The target was UPF0102 protein HMPREF9083_0315 from Dialister.

Target sequence: MKKSEFGRYGEELAEKYLEKKGFKLLAKNFRRRHGEIDLIMQDGETWVFVEVKARTNKRFGEPIESVTPYKREHIRYCANMYLYMKQEEDRQVRFDVVEIMIYPGKEPVYRHVVNAF

Starting nanobody, numbered sequentially rather than by an antibody scheme: QVQLQESGGGLVQPGGSLRLSCAASGFTFSDYTLYWVRQAPGEGREWVSVIGAGDGPTDYADSVKGRFTIARDNVKNTLYLLMDSLKSDDTAVYYCAALHKSVILRFENLHWGQGTQVTVSS

Structure prediction before any mutation:
């Protein structure tokens, strides 16, 4: 599977996982010049900007990798552009991480970090 | 302390052009996303245009798309709005606003200028 196909698969898994938790999809792969947001979801009245981390080589018990300060800045920048575009500058927002561990022949394992940054 | 000062407003005939400027000081200009917002008498605020931090992307309200151009000069710390094909509906006070690229967009987080009047009279 190509790298780009694996990333898209991971994002698809995360979307369906969050939909099962009652989230609604607002947008996917929202890009601006120096950043991208993997998923934009709605959880009640809160708009949730989601970073998806798909892995195949993570051992059981390893902590979820944090989002770097550099990447946090770019994600917040993109979120602000989305909020402007939607005229929603007073919307309640949150930044989450979904980690997905994918192993051959097994169901994916999900870890959802609410308010990750 | 953050300061923003608009200039370049005035009286113009329909179909005319103006260039607004917003001089900035007291902060690292290139780290901020910049906005033009206008308010006509008795109306709510309208978000006219945005330009992202650095040499970031631009966007426009549908009502001005194709007629207005936002630009920034990070050397002179100045934001511009080039307005062409002006209509009476463009009559308003125009404000520039600034938001640090790491701060979530909310009205209370914006730094505002004092505004410049643009009047398009037939």
């Amino acid at each position: 599977m190509k790298k780009s196909e694996f990333g898209r698969y991971g994002e698809e898994l995360a979307e369906k996982y969050l939909e099962k938790k009652g989230f609604k999809l607002l947008a996917k792969n929202f890009r601006r010049r120096h950043g991208e947001i993997d998923l934009i979801m709605q959880d009640g009245e809160t708009w949730v900007f989601v970073e998806v981390k798909a892995r195949t080589n993570k051992r059981f018990g390893e902590p979820i990798e944090s989002v770097t300060p550099y990447k946090r800045e770019h994600i917040r920048y993109c979120a602000n552009m989305y909020l402007y575009m939607k005229q929603e500058e007073d919307r309640q927002v949150r930044f989450d991480v979904v980690e997905i561990m994918i192993y051959p022949g097994k169901e994916p394992v999900y870890r959802h970090v609410v308010n990750a940054f | 302390q953050v300061q923003l000062q608009e200039s370049g407003g005035g009286l113009v005939q329909p179909g005319g052009s103006l260039r607004l400027s917003c001089a900035a000081s007291g902060f690292t200009f290139s780290d901020y996303t910049l906005y033009w917002v206008r308010q006509a008498p008795g109306e709510g605020r309208e978000w006219v245009s945005v330009i992202g931090a650095g040499d970031g992307p631009t966007d426009y309200a549908d009502s001005v798309k194709g007629r207005f151009t936002i630009a920034r000069d990070n050397v002179k710390n100045t934001l511009y709005l080039l307005m062409d094909s002006l209509k009476s509906d463009d009559t308003a006070v125009y404000y520039c606003a600034a938001l640090h690229k790491s701060v979530i967009l909310r009205f209370e987080n914006l730094h505002w200028g004092q505004g410049t009047q643009v009047t398009v009279s037939s």

All structures and binding effects described here came from computation, not from measurement.

## Candidate 1: positions 50, 104 and 107

The binder received Val50→Leu in CDR2, with Ile104→Val and Phe107→Leu in CDR3. Val50 had rested against target Met81 and Tyr84, Ile104 against target Leu83, Val93 and Phe95, and Phe107 against target Glu89.

Predicted affinity following these swaps turned out lower, and the starting design remained the baseline. The candidate could not be placed reliably on the target. Shortening residue 104 may have loosened its hydrophobic fit, but either of the other swaps could have contributed.

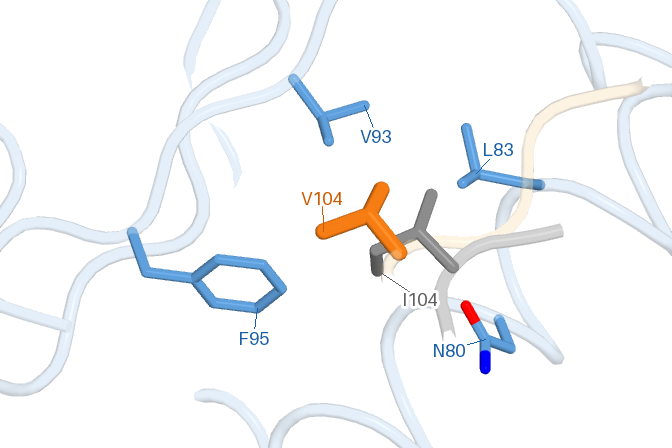
Ile104→Val near target Leu83, Val93 and Phe95, with the old side chain gray, the new one orange and target residues blue. These views use one predicted model apiece and draw its polar contacts as dashes; the text follows the consensus of the predictions, so the two can differ.

## Candidate 2: position 106

Arg106→Trp replaced a CDR3 side chain that hydrogen-bonded to the backbone of target Arg91. The candidate's modelled affinity was lower than the baseline's, and the swap was dropped. No dependable pose emerged, though a bulky, rigid indole probably could not reproduce the bond made by a flexible polar chain.

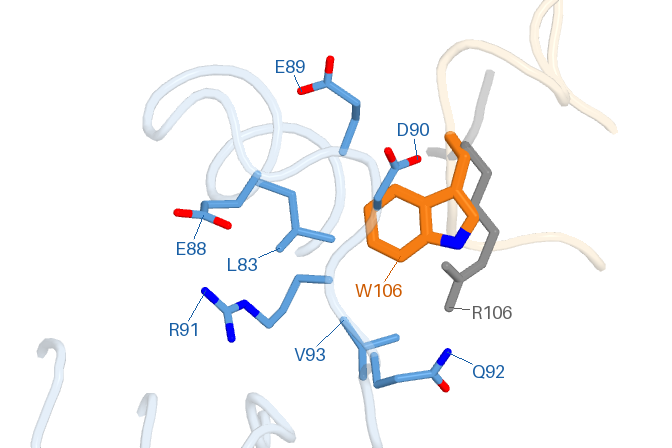
Arg106→Trp beside target Leu83 and the stretch from Glu88 to Val93.

## Candidate 3: positions 55 and 99

Asp55→Leu in CDR2 was paired with Leu99→Glu in CDR3. Asp55 had shared a backbone hydrogen bond with target Arg33, while Leu99 only grazed target Asn80.

The pair left the nanobody a weaker predicted binder and was not kept. Its placement was uncertain. Removing an acid near an arginine and adding a charge at a hydrophobic position were both plausible costs.

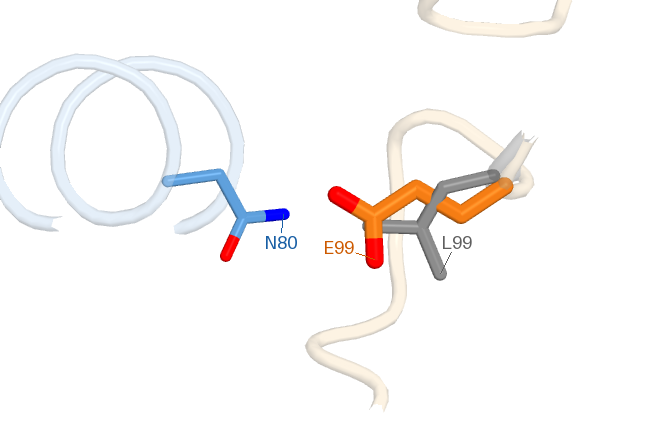
Leu99→Glu near target Asn80, with the candidate laid onto the baseline's pose.

## Candidate 4: positions 55 and 99

Asp55→Gln and Leu99→Lys altered the same binder residues, the neighbors of target Arg33 and Asn80 respectively. The computed effect on binding was unfavorable, so the baseline stood. There was again no trustworthy pose to interpret. Both charges at position 99 had now appeared in losing candidates, but each time Asp55 had also been removed.

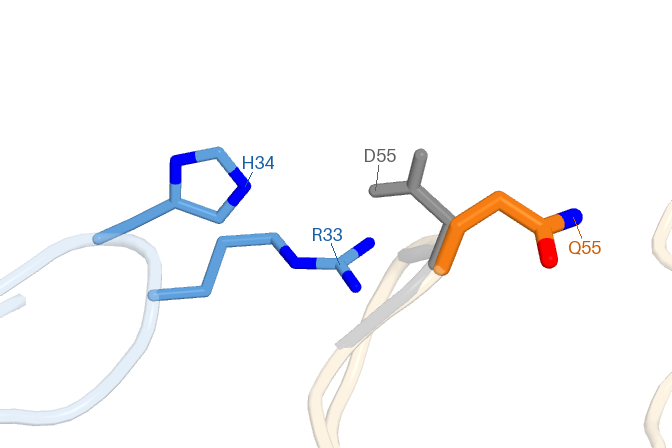
Asp55→Gln near target Arg33 and His34, with the candidate superimposed on the baseline's pose.

## Candidate 5: positions 35 and 53

Tyr35→Val in CDR1 came with Ala53→Gly in CDR2. Tyr35 had leaned on target Tyr84, and Ala53 had brushed target Tyr77.

These swaps were expected to weaken the complex and were set aside. The binding geometry was unresolved, so lost aromatic packing and a more flexible CDR2 remained only possible explanations.

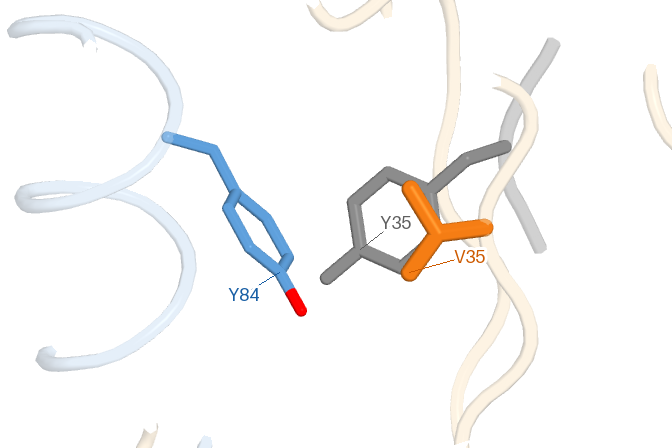
Tyr35→Val beside target Tyr84.

## Candidate 6: positions 52, 56 and 107

This candidate combined Gly52→Ser, Gly56→Val and Phe107→Arg. Both CDR2 glycines had made marginal contact with target Tyr77, while Phe107 lay against target Glu89. Predicted affinity came out higher, and all three swaps entered the baseline.

The pose shifted. Ser52 settled against target Tyr77, and Val56 just reached target His74. Arg107 formed salt bridges with target Glu89 and Asp90, plus a backbone-to-backbone hydrogen bond with the former. Elsewhere, binder Trp47 exchanged target Glu89 for Met81, binder Val50 and Pro57 gained target Tyr77 and Arg33 respectively, and binder Tyr35 left target Tyr84. Closer CDR2 packing or the charge pairing may have helped, but no swap could be credited alone.

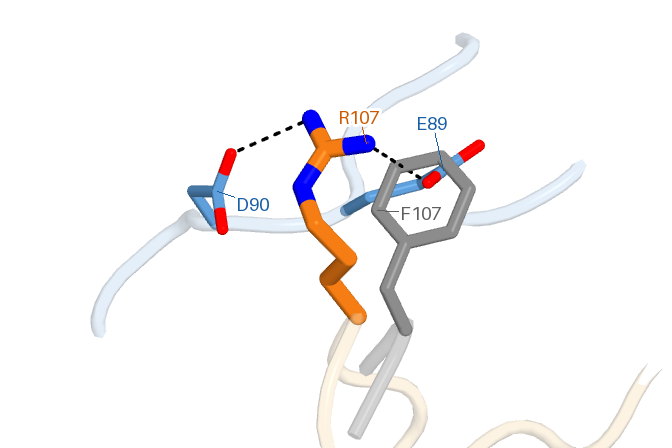
Phe107→Arg beside target Glu89 and Asp90.

## Candidate 7: positions 106 and 107

Arg106→Gln and Arg107→Tyr removed adjacent positive charges from CDR3. Arg106 had bonded to the backbone of target Arg91, and Arg107 had paired with target Glu89 and Asp90. Against the baseline, modelled affinity was far higher, and both swaps were carried forward.

Gln106 kept the bond to target Arg91, and Tyr107 kept the backbone bond to target Glu89 without the salt bridges. Binder Tyr35 returned to target Tyr84, while binder Trp47 left target Met81 and gained packing and a backbone hydrogen bond at target Gln87. The salt bridges thus seemed dispensable. Glutamine may have supplied its hydrogen bond with less bulk, letting the binder sit better.

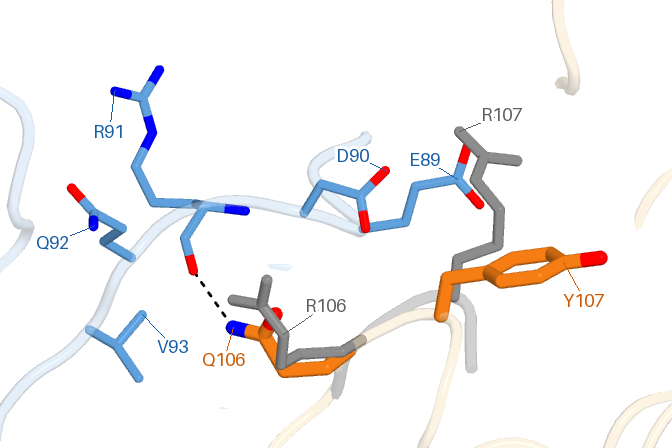
Arg106→Gln and Arg107→Tyr along target residues Glu89 to Val93.

## Candidate 8: position 57

Pro57→Glu changed a CDR2 residue that rested on target Arg33. The swap made the nanobody a stronger predicted binder and joined the baseline.

Glu57 lay against target Arg32 and Arg33, forming a salt bridge with Arg32 and a hydrogen bond with target Tyr77. Binder Ser49 also gained a backbone hydrogen bond to target Tyr84. Glutamate probably suited this basic patch because its carboxylate could serve both an arginine and a tyrosine hydroxyl.

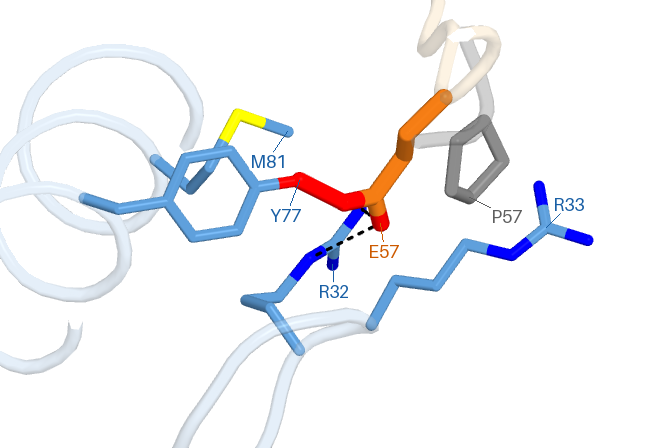
Pro57→Glu among target Arg32, Arg33, Tyr77 and Met81.

## Candidate 9: position 106

Gln106→Glu put an acid in place of the amide bonded to the backbone of target Arg91. The computed effect on binding was strongly unfavorable, and glutamine stayed.

Glu106 lost that bond and only skimmed target Glu89, and the bond from binder Ser49 to target Tyr84 disappeared. The two side chains were nearly identical in shape, which pointed to chemistry. A carboxylate could not donate a hydrogen bond as glutamine and arginine could, and was probably repelled by target Glu89 and Asp90.

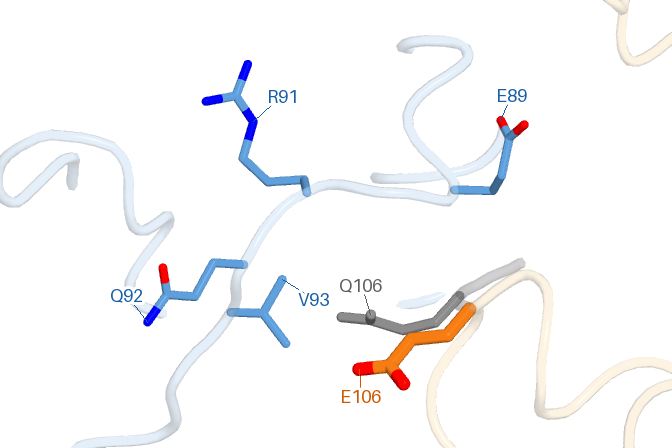
Gln106→Glu near target Glu89, Arg91, Gln92 and Val93.

## Candidate 10: position 57

Glu57→Tyr replaced the acid that engaged target Arg32, Arg33 and Tyr77. The swap was expected to weaken the complex greatly and was rejected.

Tyr57 hydrogen-bonded to target Arg32 and lay against it and target Met81. However, the salt bridges to Arg32 from binder positions 57 and 59 were both gone. Charge pairing appeared to matter more here than aromatic surface, and a new bridge from binder Lys101 to target Glu73 evidently did not compensate.

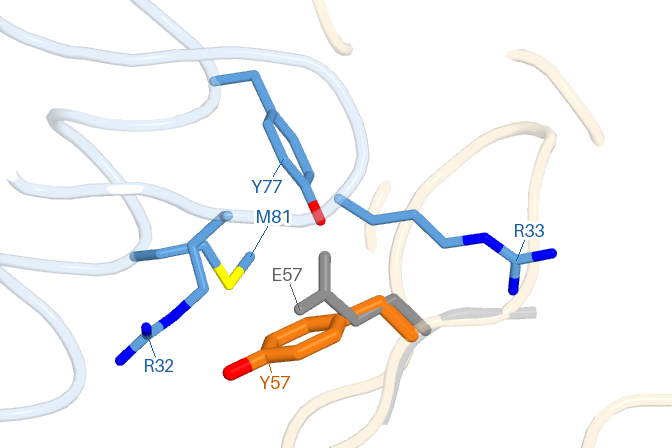
Glu57→Tyr among target Arg32, Arg33, Tyr77 and Met81.

## Candidate 11: position 107

Tyr107→Phe removed the hydroxyl from a residue whose backbone bonded to that of target Glu89. Predicted affinity turned out essentially unchanged, and the baseline kept tyrosine. Phe107 made the same backbone bond, suggesting that the hydroxyl added little.

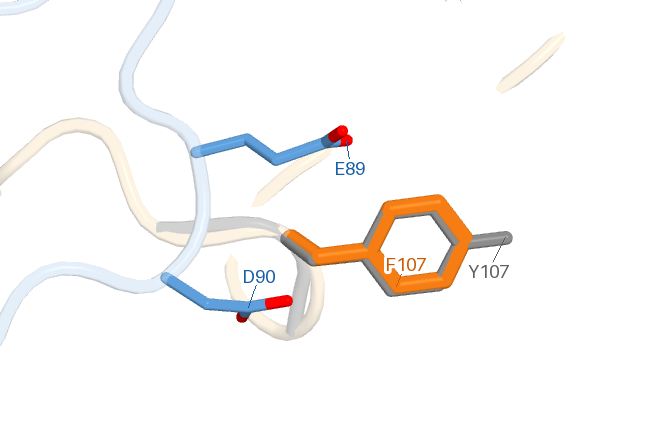
Tyr107→Phe beside target Glu89 and Asp90.

## Candidate 12: position 104

Ile104→Gln changed the CDR3 residue nestled against target Leu83, Val93 and Phe95. Modelled affinity fell far below the baseline's, so isoleucine was retained.

Of those three partners, Gln104 held only Val93, and binder Ser49 lost its bond to target Tyr84. The hydrophobic patch probably offered a polar amide little in exchange for the water it had to shed.

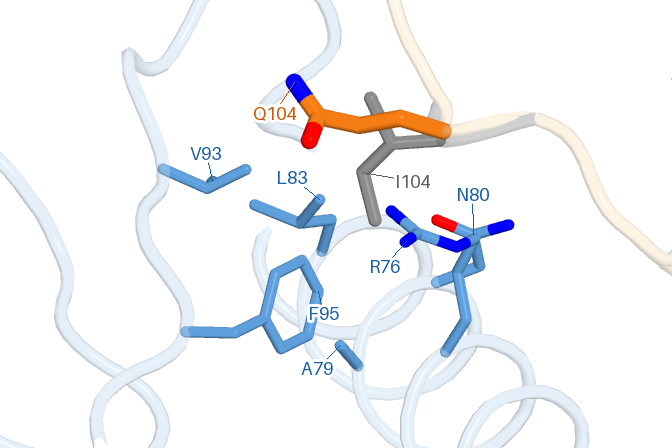
Ile104→Gln near target Asn80, Leu83, Val93 and Phe95.

## Candidate 13: position 105

Leu105→Ile moved a branch in the CDR3 residue that contacted target Leu83 and Tyr84 and made a backbone hydrogen bond to target Asn80. It left the nanobody a much weaker predicted binder, and leucine stayed.

Ile105 kept the hydrogen bond and touched target Asn80, Leu83 and Glu89, but no longer Tyr84. In the binder's framework, Arg45 lost its salt bridge to target Glu89 and Trp47 lost its hold on target Gln87. Branching closer to the backbone apparently disturbed the fit well beyond the swapped residue.

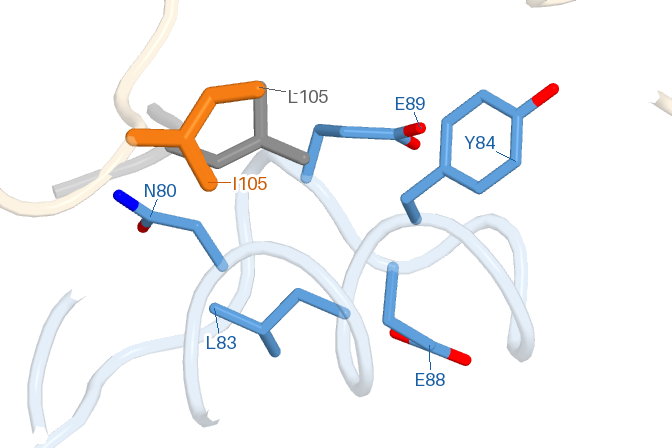
Leu105→Ile among target Asn80, Leu83, Tyr84 and Glu89.

## Candidate 14: position 107

Tyr107→Arg restored a charge at the residue bonded, backbone to backbone, with target Glu89. The computed effect on binding was about neutral, and tyrosine remained.

Arg107 preserved that bond and added salt bridges to target Glu89 and Asp90, whose benefit may have been offset by desolvation. This indifference suggested that Arg106→Gln had supplied most of the gain in candidate 7, although the baseline had since changed at position 57.

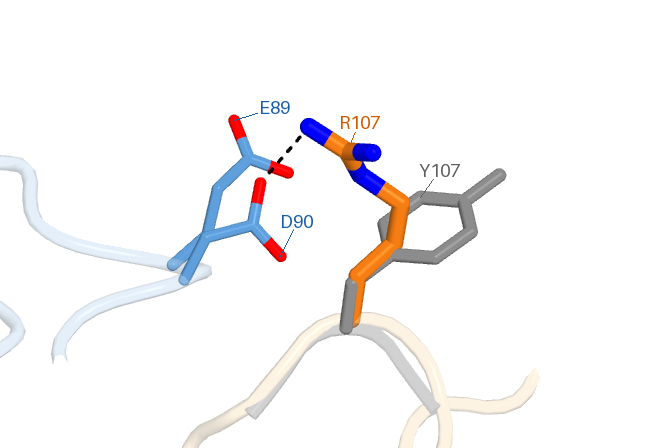
Tyr107→Arg beside target Glu89 and Asp90.

## Candidate 15: positions 99 and 102

Leu99→His and Ser102→Asp both fell in CDR3. Leu99 had lightly touched target Asn80, and Ser102 had made a backbone hydrogen bond to target Arg76. The pair was expected to weaken the complex and was not adopted.

His99 remained peripheral, while Asp102 lost the bond and scarcely reached target Arg76 despite their opposite charges. Binder Ile104 traded target Leu83 for Arg76. A shift in the loop was a likely cause, though either swap could have produced it.

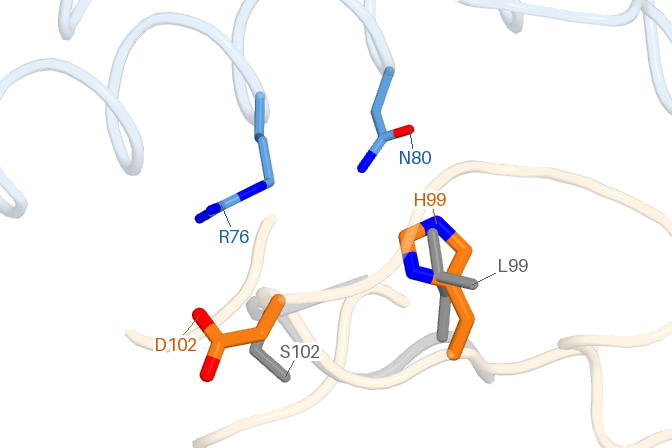
Ser102→Asp and Leu99→His near target Arg76 and Asn80.

## Candidate 16: positions 59, 103 and 107

Asp59→Tyr in CDR2 accompanied Val103→Thr and Tyr107→Arg. Asp59 had formed a salt bridge with target Arg32 and met target Tyr84 through packing and a backbone bond. Val103 and Tyr107 had backbone bonds to target Asn80 and Glu89 respectively. Predicted affinity proved lower, leaving the baseline in place.

All three backbone bonds survived, and Arg107 paired with target Asp90. Tyr59 spread across target Met81, Tyr84 and Met85 but gave up the salt bridge. Since Tyr107→Arg alone had been neutral, that loss was a reasonable suspect, although Val103→Thr could not be excluded.

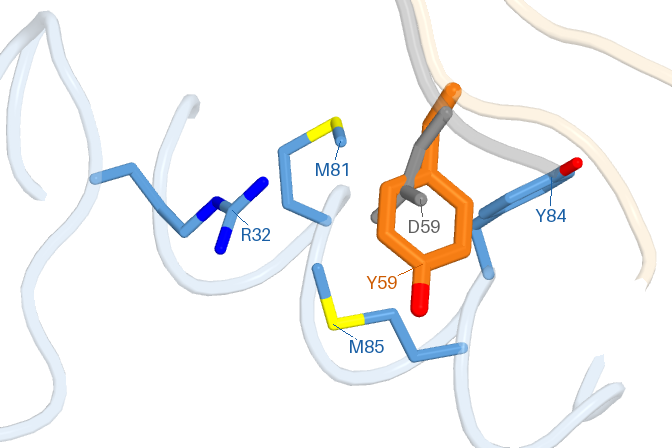
Asp59→Tyr among target Arg32, Met81, Tyr84 and Met85.

## What the predictions favored

The best design was candidate 8, with a confidently modelled interface and far better predicted binding than the start. It carried Gly52→Ser, Gly56→Val, Pro57→Glu, Arg106→Gln and Phe107→Tyr.

Final sequence: QVQLQESGGGLVQPGGSLRLSCAASGFTFSDYTLYWVRQAPGEGREWVSVISAGDVETDYADSVKGRFTIARDNVKNTLYLLMDSLKSDDTAVYYCAALHKSVILQYENLHWGQGTQVTVSS

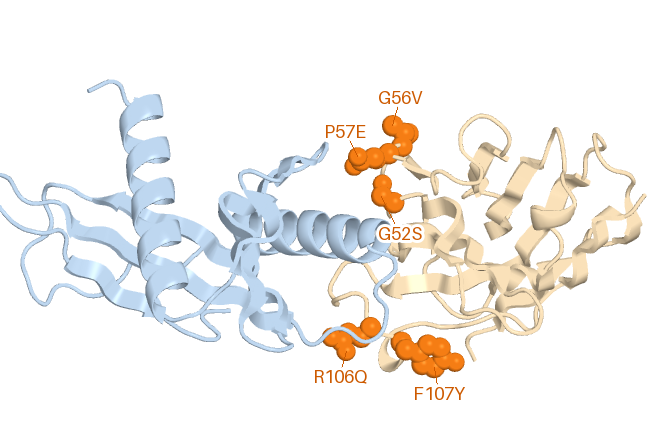
The whole final complex, with the target pale blue, the binder pale orange and side chains that differ from the start as orange spheres.

The predictions favored a closely fitted hydrophobic center, with binder Ile104 on target Leu83, Val93 and Phe95, and binder Leu105 on target Leu83 and Tyr84. Binder Tyr35, Trp47 and Val50 also gathered around that tyrosine, while backbone hydrogen bonds tied CDR3 to target Arg76, Asn80 and Glu89.

On either side, they favored a neutral hydrogen-bond donor, glutamine, at binder position 106 for the backbone of target Arg91, and acids facing target Arg32 at binder position 57 and, less certainly, 59. Binder position 107 accepted tyrosine, phenylalanine or arginine about equally, probably because its backbone did the work.

The clearest things to avoid in the binder were a polar amide at 104, isoleucine's branching at 105, an acid or tryptophan at 106, and tyrosine in place of the acid at 57. Swaps at binder positions 35, 50, 53, 55, 99, 102 and 103 were disfavored only in combinations, so their individual preferences remained open.